Reading mutations at an antibody interface with ribosomal protein bS6

The target was small ribosomal subunit protein bS6 from a Chloroflexota bacterium: MRDYELLYIVHPQVDQEGLTAVIEEVKALIESTGGAVHKVEPWGLRRLAYPIQKVREGQYVLMQIGLDPQGVTEVKRGLKLKELIIRHLIVRMNE

The starting binder was an antibody Fv: VH: EVQLVESGGGVVQPGGSLRLSCAASGFTSNVLSSHWVRQAPGKGLEWVSVILFYGNYTYYADSVKGRFSISRDDSKNSLYLQMNSLRTEDTALYYCAKLPFVPTSSGRNRYSSKMVWGQGTTVTVSS VL: QSVLTQPPSASGTPGQRVTISCSGSSSNIGVQYVNWYQQLPGTAPKLLIYSNSNRPSGVPDRFSGSKSGTSASLAISGLQSEDEADYYCAAYDTFSPWVFGGGTKLTVL

Modelled complex:
């Protein structure tokens, strides 16, 4: 199991209950692949460097996670299926 | 108020092609994803394909992968399904469905699974 | 074979309460919202319940949905003859969009 940093951006119009639900769904996705969530840091609403489909802001969430190598592909697929996540990035922490 | 209208169905021989269209009107919220779902005669519902608005990711059921292609044209407010190499088992009523936000009284949108469906267009694949 | 498991049929008499079960897994019902659809003969499916338990405008309050663990349930109280229809549960799966139950044919006796 290797350590990664996961950043994902949730649609700016999602209310607090919706954001909490998305965070729980991402935790469940990671755990369903045998991964672990070590830390969750909601960063709040922030401006995007470039708009995505007319959206200029997003709700940033940072996670520190552990994944097996096969789990990275599965987590990326699952994140792409989440309609409210407008962008994500996974970076290996021990570069 | 909100309407989805499918068109482009018809009768085609095995190996043929059809292009389905779905015109959307009356939506007041952003659409998060657009889907095609089908129902063969006397059978249950089967998900076919999705296009997600953010990132333009597309996914297909295994039964249609490599033969069907979903796309959208935002300028025409339209969703398409290009169906190639059609088989008799593709005979079904094809529905367009879309997932919008659900507005709250506080001026934000609640995350939800509230899908909107069209009336369907019939595809018959026979010799 | 449907991903979500429903009984193939159910029945009741007018005024009764009927429940329809939907069994899934930790990758779908366990972590995702559940919808229920009503399909009258010859018509498109209609959204009956979304996000586990919410009713769209125009759906009578005698329809209710719930979810526990990897299972969901649709309850119909005060059963009426117009409730005779096919009922489908649906959920996102972690690794696949929308998965459906096989449907339950409800007969009102």
């Amino acid at each position: 199991m290797r350590d990664y940093e996961l950043l994902y951006i949730v649609h700016p119009q999602v209310d607090q209950e919706g954001l909490t639900a998305v965070i729980e769904e991402v935790k469940a996705l990671i755990e369903s692949t045998g991964g672990a969530v070590h830390k969750v840091e909601p960063w709040g609403l922030r401006r995007l460097a470039y708009p995505i489909q007319k959206v200029r802001e997003g709700q940033y969430v940072l996670m520190q996670i552990g994944l097996d190598p096969q789990g990275v592909t599965e987590v990326k697929r699952g994140l792409k299926l989440k309609e409210l996540i407008i962008r994500h990035l996974i970076v290996r922490m021990n570069e | 108020e909100v309407q989805l209208v499918e068109s482009g169905g018809g009768v085609v021989q095995p190996g043929g092609s059809l292009r389905l269209s779905c015109a959307a009107s009356g939506f007041t919220s952003n659409v998060l994803s657009s889907h095609w779902v089908r129902q063969a005669p006397g059978k249950g519902l089967e998900w076919v394909s999705v296009i997600l608005f953010y990132g333009n990711y597309t996914y297909y059921a295994d039964s249609v992968k490599g033969r069907f292609s979903i796309s959208r044209d935002d300028s025409k407010n339209s969703l398409y399904l290009q169906m190639n190499s059609l088989r008799t088992e593709d005979t079904a009523l094809y529905y367009c469905a879309k997932l919008p936000f659900v507005p709250t009284s506080s001026g934000r949108n609640r995350y939800s699974s509230k899908m909107v469906w069209g009336q369907g267009t019939t595809v018959t694949v026979s010799s | 074979q449907s991903v979500l498991t429903q009984p193939p049929s159910a029945s009741g008499t007018p005024g009764q309460r009927v429940t329809i079960s939907c069994s899934g897994s930790s990758s779908n019902i366990g972590v995702q919202y559940v919808n229920w659809y009503q399909q009258l003969p010859g018509t498109a499916p209609k959204l009956l319940i979304y996000s586990n338990s919410n009713r769209p405008s125009g759906v009578p309050d005698r329809f209710s949905g719930s979810k526990s663990g990897t299972s969901a349930s649709l309850a119909i109280s005060g059963l009426q003859s117009e409730d005779e229809a096919d009922y489908y549960c649906a959920a996102y799966d972690t690794f696949s969009p929308w998965v459906f139950g096989g449907g339950t044919k409800l007969t009102v006796l």

The site combined helical target residues (E17, E25, A28, L29, S32, E74, R77, K80 and L81) with loops around H11 to D15, Q53 to V55, and K82 to L84. Target residues carry no prefix, while H: and L: mark the antibody's heavy and light chains. Numbering is sequential along each chain and follows no antibody scheme. All structures were predicted, and every binding outcome was computed from them rather than measured. Each variant was made from, and compared with, the best design so far, called the incumbent.

Variant 1 carried H:S33->G in CDR-H1 and was predicted to weaken binding greatly. The serine had rested against target E83 and hydrogen-bonded to it. Glycine has no hydroxyl to offer a carboxylate, and it also loosens the backbone. Either effect could have mattered, but the complex could not be modelled reliably, so the new contacts were unknown.

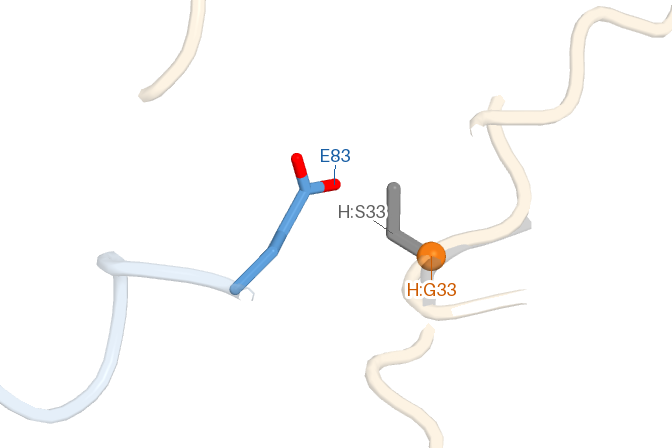
H:S33->G beside target E83, with the old side chain in gray, the new one in orange and target residues in blue. Here and below, any dashes link polar atoms that lie close in one sampled model; the text counts only contacts that most of the models share.

Variant 2 paired H:N30->R in CDR-H1 with L:V31->D in CDR-L1, and predicted binding weakened. H:N30 had only grazed H11 and Q13, and the arginine did no more at Q53 and V55. The aspartate gave up valine's packing on A28 and lay near E25, where like charges may have repelled. H:R108 also lost its hydrogen bonds to the backbone of P12 and V14. The starting design remained the incumbent.

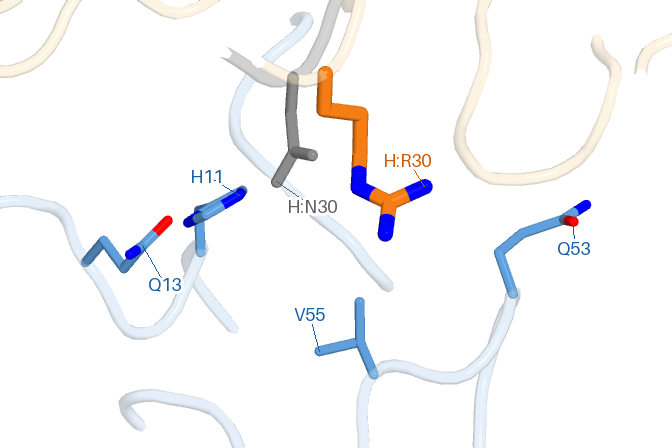
H:N30->R with target H11, Q13, Q53 and V55.

In variant 3, H:N109->I in CDR-H3 and L:T94->F in CDR-L3 were together predicted to strengthen binding. Isoleucine kept the backbone-to-backbone hydrogen bonds with Q13 and D15, and exchanged asparagine's additional bond to Q13 for packing on H11, Q13 and V14. Phenylalanine spread across A28, L29 and S32, where threonine had reached only L29. Burying more nonpolar surface plausibly outweighed the loss of H:F101 contacts with V14 and L84, though neither mutation could be credited alone. Both were carried forward.

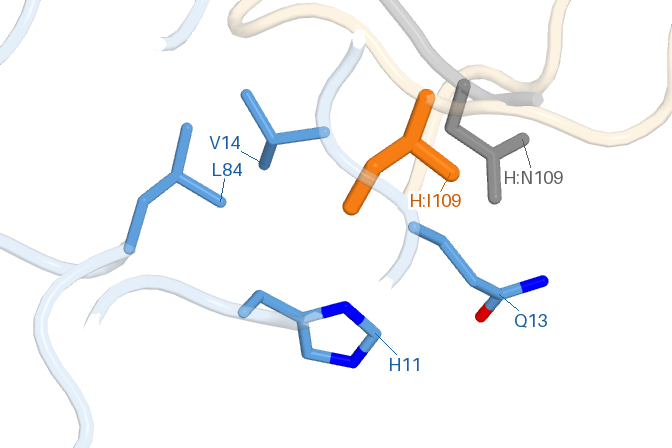
H:N109->I with target H11, Q13, V14 and L84.

Variant 4 combined H:S33->R with H:L52->Y in CDR-H2, and the prediction was much weaker binding. Both original residues had touched E83, and the leucine had also lain against L81. No dependable binding geometry emerged. Arginine might seem a natural partner for glutamate, but these larger side chains may simply have lacked room.

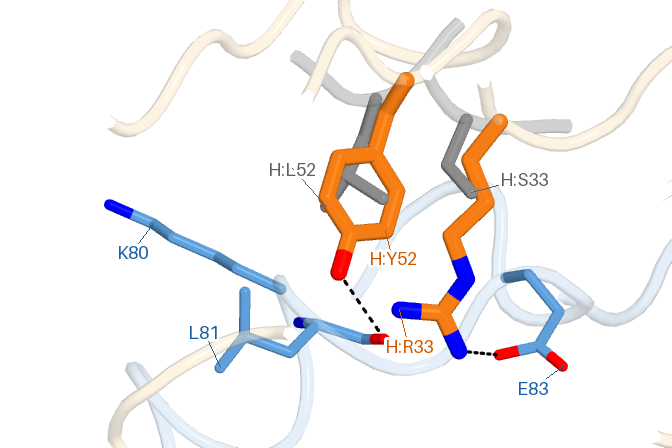
H:L52->Y and H:S33->R with target K80, L81 and E83.

The neighboring mutations H:L32->Q and H:S33->N made up variant 5, which was predicted to weaken binding sharply. The leucine had covered E83 and L84, next to the serine's hydrogen bond. The modelled placement was too uncertain to yield new contacts. A polar amide probably suited L84 less well than leucine did, and asparagine may not have reproduced serine's short reach to E83.

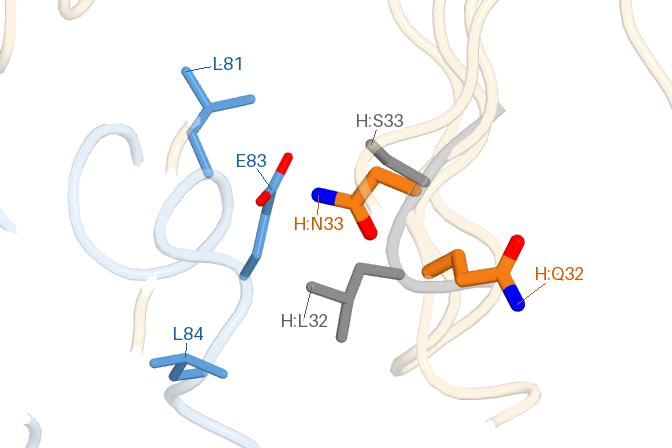
H:S33->N and H:L32->Q with target L81, E83 and L84.

Variant 6 introduced H:V50->P in CDR-H2 and H:G107->R in CDR-H3, with a large predicted weakening of binding. The mutated residues' own contacts did not explain it: H:50 had no stable target contact before or after, and H:107 kept its backbone hydrogen bond to Q13. Elsewhere, H:Y59 came away from K80 and L81, and L:Y92 moved its hydrogen bond from E83 to the L81 backbone. Adding proline or removing glycine may have distorted the structure supporting the interface.

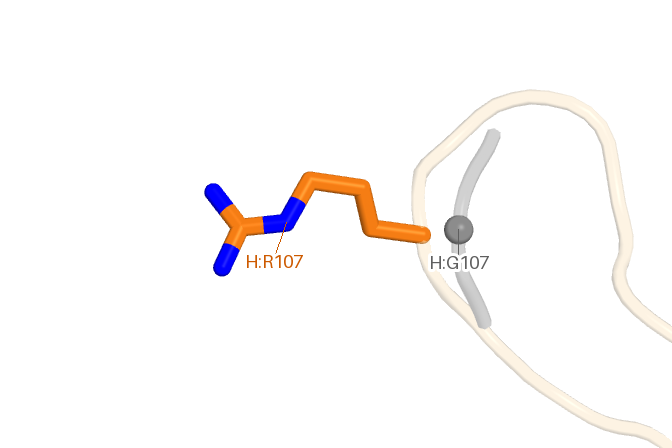
H:G107->R, with no target residue close enough to be drawn.

Variant 7 had a single mutation, L:Y92->K in CDR-L3, which was predicted to strengthen binding. Tyrosine had packed against E83 and donated a neutral hydrogen bond, whereas lysine formed a salt bridge. A glutamate enclosed by a binder loses contact with water, and a countercharge probably compensated for that better. H:L99 also gained contact with E83, and L:Y33 gained a hydrogen bond to E25. This variant became the incumbent.

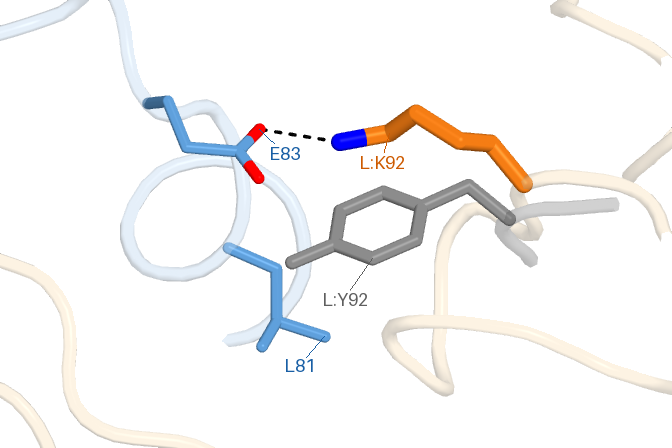
L:Y92->K with target L81 and E83.

Variant 8 altered CDR-H2 with H:L52->I and H:Y54->M and left predicted binding about the same. Isoleucine retained leucine's contacts with L81 and E83. Methionine covered the same H11, Q53, V55 and I86 surface as tyrosine, without the hydrogen bond to H11. That suggested packing mattered more there than the hydroxyl, although opposing effects of the two mutations could have cancelled. The incumbent stayed.

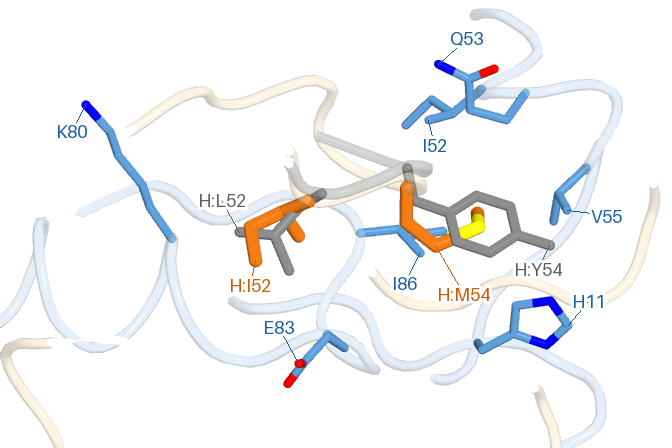
H:Y54->M and H:L52->I with target H11, I52, Q53, V55, K80, E83 and I86.

Variant 9 joined H:L52->I to H:I109->T, and stronger binding was predicted. H:I52 now touched E83 but not L81. Threonine lost the contact with H11 while keeping the backbone bonds to Q13 and D15 and the packing on Q13 and V14. Its smaller, partly polar branch may have fitted that loop better. H:G55 gained a backbone hydrogen bond to Q53, H:Y59 reached R77, and H:F101 regained L84, so the benefit may also have come from a wider settling of the interface. Both mutations entered the incumbent.

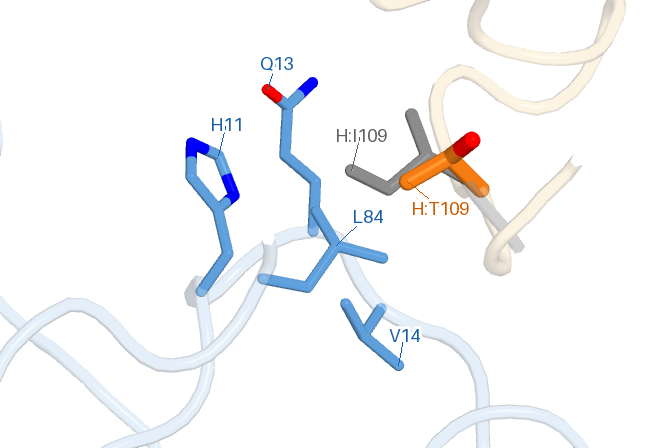
H:I109->T with target H11, Q13, V14 and L84.

With L:K92->R, variant 10 showed no appreciable change in predicted binding. In the incumbent, lysine both formed the salt bridge with E83 and hydrogen-bonded to the L81 backbone, and arginine did the same. Positive charge therefore seemed more important than the shape of the group bearing it. Lysine was retained.

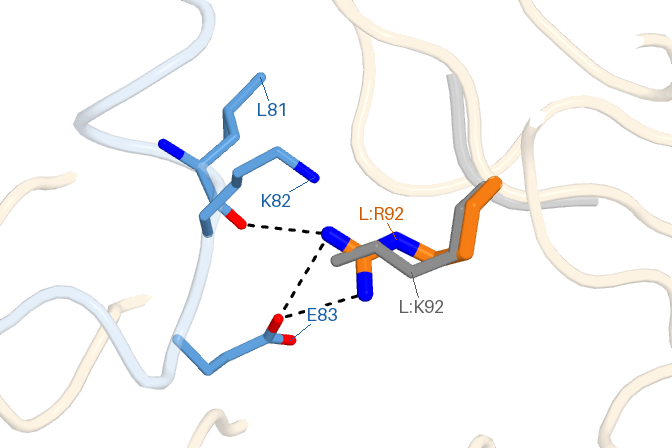
L:K92->R with target L81, K82 and E83.

Variant 11, H:S33->G with H:T109->N, was predicted to weaken binding severely. Glycine lost the hydrogen bond and packing at E83 and made no lasting contact in their place. Asparagine kept the backbone pairing and added a bond to Q13, but no longer covered V14. Since H:S33->G alone had been very costly in variant 1, it was the likelier main cause.

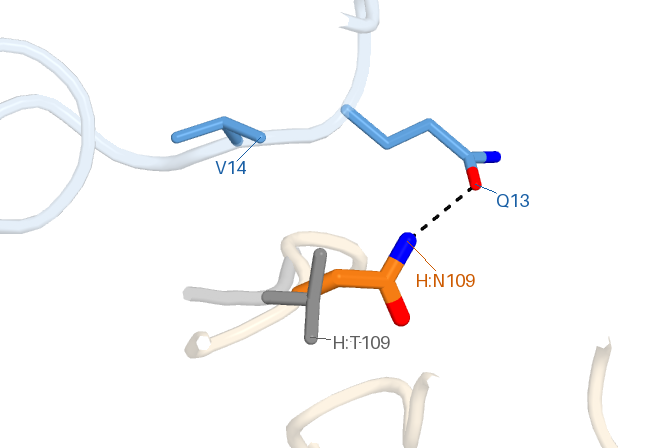
H:T109->N with target Q13 and V14.

In variant 12, L:F94->L made little difference to predicted binding. Leucine held on to L29 but not A28 or S32, while the adjacent L:F95 picked up S32. The aromatic ring thus appeared dispensable on this helix face, perhaps because its neighbor partly compensated. The incumbent kept phenylalanine.

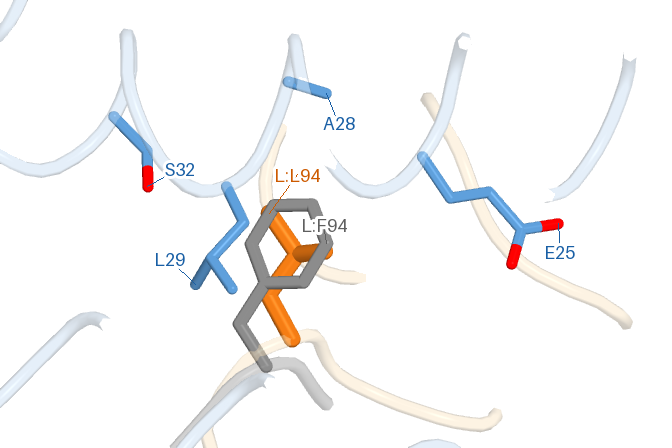
L:F94->L with target E25, A28, L29 and S32.

Variant 13 brought together H:T109->R and L:P97->L in CDR-L3, and binding was predicted to weaken. Arginine preserved the backbone pairing and hydrogen-bonded to Q13 but, like asparagine, gave up V14. Leucine packed against L81, which proline had only brushed. Yet L:Q32 lost its bond to K82, L:Y33 lost its bond to E25, and L:F94 left L29, although L:S96 gained a bond to K82. Removing proline may have rearranged the light-chain contacts, but its effect could not be separated from the arginine's.

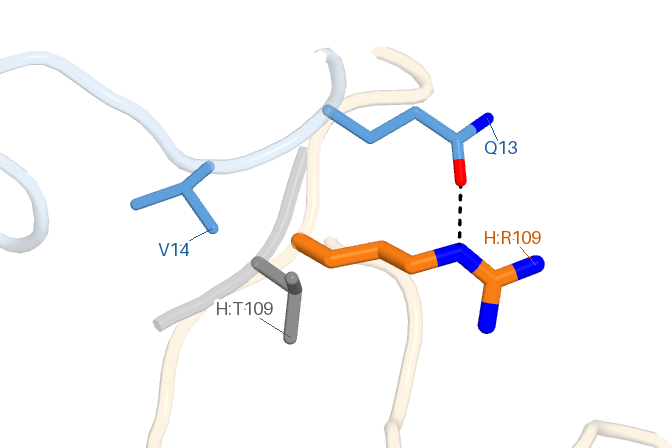
H:T109->R with target Q13 and V14.

For variant 14, H:R108->Y and L:K92->Y, the prediction was far weaker binding. H:Y108 still lay against Q13 and D15 but lacked arginine's hydrogen bond to the P12 backbone. L:Y92 returned to a neutral hydrogen bond with E83, losing the salt bridge and the bond to the L81 backbone. Both mutations removed positive charge near acidic residues. Variant 7 suggested that losing the lysine contributed, while the share due to H:108 remained unknown.

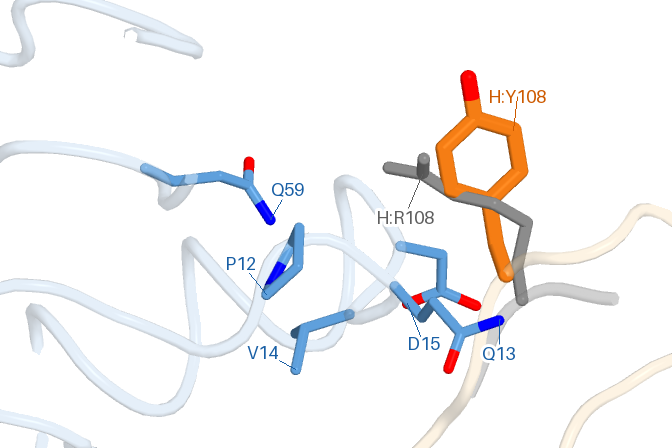
H:R108->Y with target P12, Q13, V14, D15 and Q59.

H:G107->P, alone in variant 15, was predicted to weaken binding. Glycine's backbone hydrogen bond to Q13 disappeared, as did the backbone bond between H:T109 and D15 and the L:Y33 bond to E25. Proline has no amide hydrogen and allows few backbone angles, so it probably kept CDR-H3 from lying properly along the target loop.

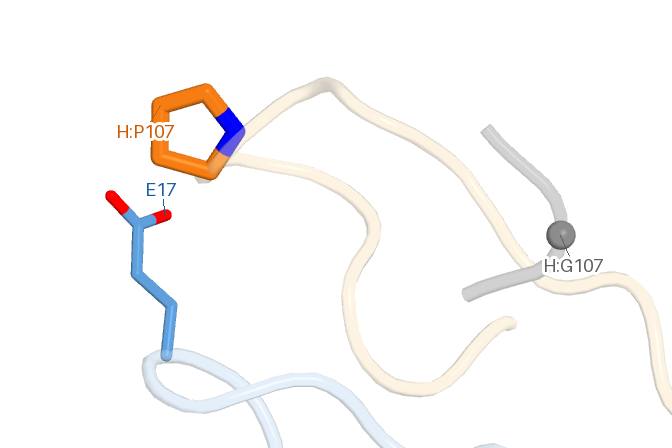
H:G107->P with target E17, showing the old binder laid onto the new pose.

Variant 16 placed H:V50->F and H:Y59->T in CDR-H2, and predicted binding fell. Phenylalanine reached L81 and E83, where valine had scarcely met L81. Threonine, however, kept only a glancing contact with L81 in place of tyrosine's broad cover of R77, K80 and L81. An aromatic ring can lie well along the aliphatic parts of such side chains, so its loss may have outweighed the new packing. Crowding near E83 was another possibility.

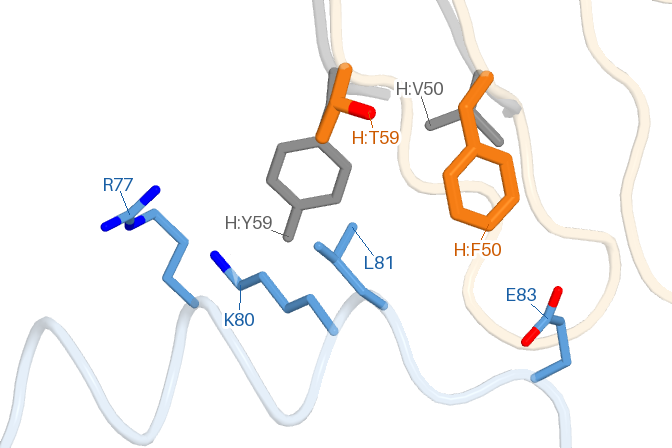
H:Y59->T and H:V50->F with target R77, K80, L81 and E83.

Variant 17 carried L:V31->L and L:F95->R, and predicted binding was essentially unchanged. Leucine touched A28 just as valine had. Arginine kept the backbone hydrogen bond to R77 and replaced phenylalanine's packing on L29 and E74 with a salt bridge to E74. This looked like an even trade of nonpolar contact for charge pairing, and neither mutation was adopted.

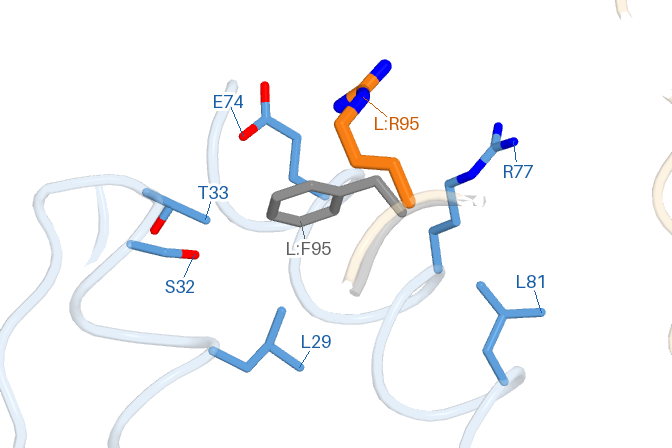
L:F95->R with target L29, S32, T33, E74, R77 and L81.

The best design overall was variant 9, which differed from the start by H:L52->I, H:N109->T, L:Y92->K and L:T94->F. It was predicted to bind far more strongly than the starting antibody, and its interface was modelled with confidence.

Its sequence was: VH: EVQLVESGGGVVQPGGSLRLSCAASGFTSNVLSSHWVRQAPGKGLEWVSVIIFYGNYTYYADSVKGRFSISRDDSKNSLYLQMNSLRTEDTALYYCAKLPFVPTSSGRTRYSSKMVWGQGTTVTVSS VL: QSVLTQPPSASGTPGQRVTISCSGSSSNIGVQYVNWYQQLPGTAPKLLIYSNSNRPSGVPDRFSGSKSGTSASLAISGLQSEDEADYYCAAKDFFSPWVFGGGTKLTVL

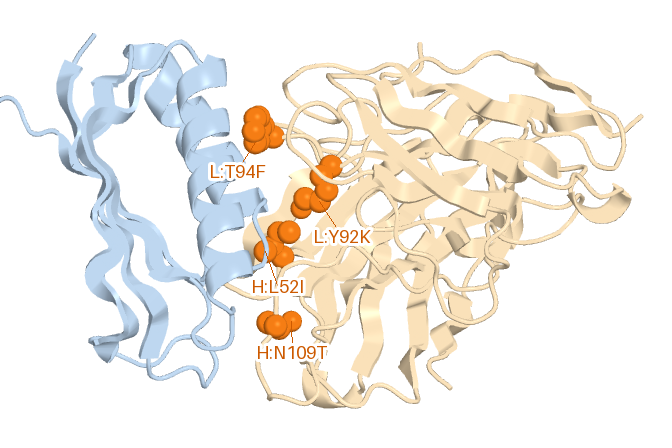
The whole final complex, with the target in pale blue, the binder in pale orange and side chains that differ from the start as orange spheres.

Above all, the predictions favored a well-fitted environment for target E83: a small hydrogen-bonding serine at H:33, lysine or arginine at L:92, and aliphatic side chains at H:32 and H:52. Along the target's H11 to D15 loop, they favored backbone pairing with CDR-H3, supported by glycine at H:107 and a beta-branched residue at H:109 that could cover V14, with threonine in the best combination. That design also kept H:R108 at the P12 backbone and H:R110 in salt bridges with D15 and E17, though neither was tested alone.

Around these anchors, the predictions favored keeping H:Y59 across R77, K80 and L81, on the evidence of a paired mutation. They allowed more freedom elsewhere, accepting tyrosine or methionine at H:54, phenylalanine or leucine at L:94, and phenylalanine or arginine at L:95 in the combinations tried. They argued against replacing H:S33, removing the positive charge at L:92, or putting proline at H:107. Less directly, they also discouraged changing H:V50 or L:P97, even when the replacement made new contacts of its own.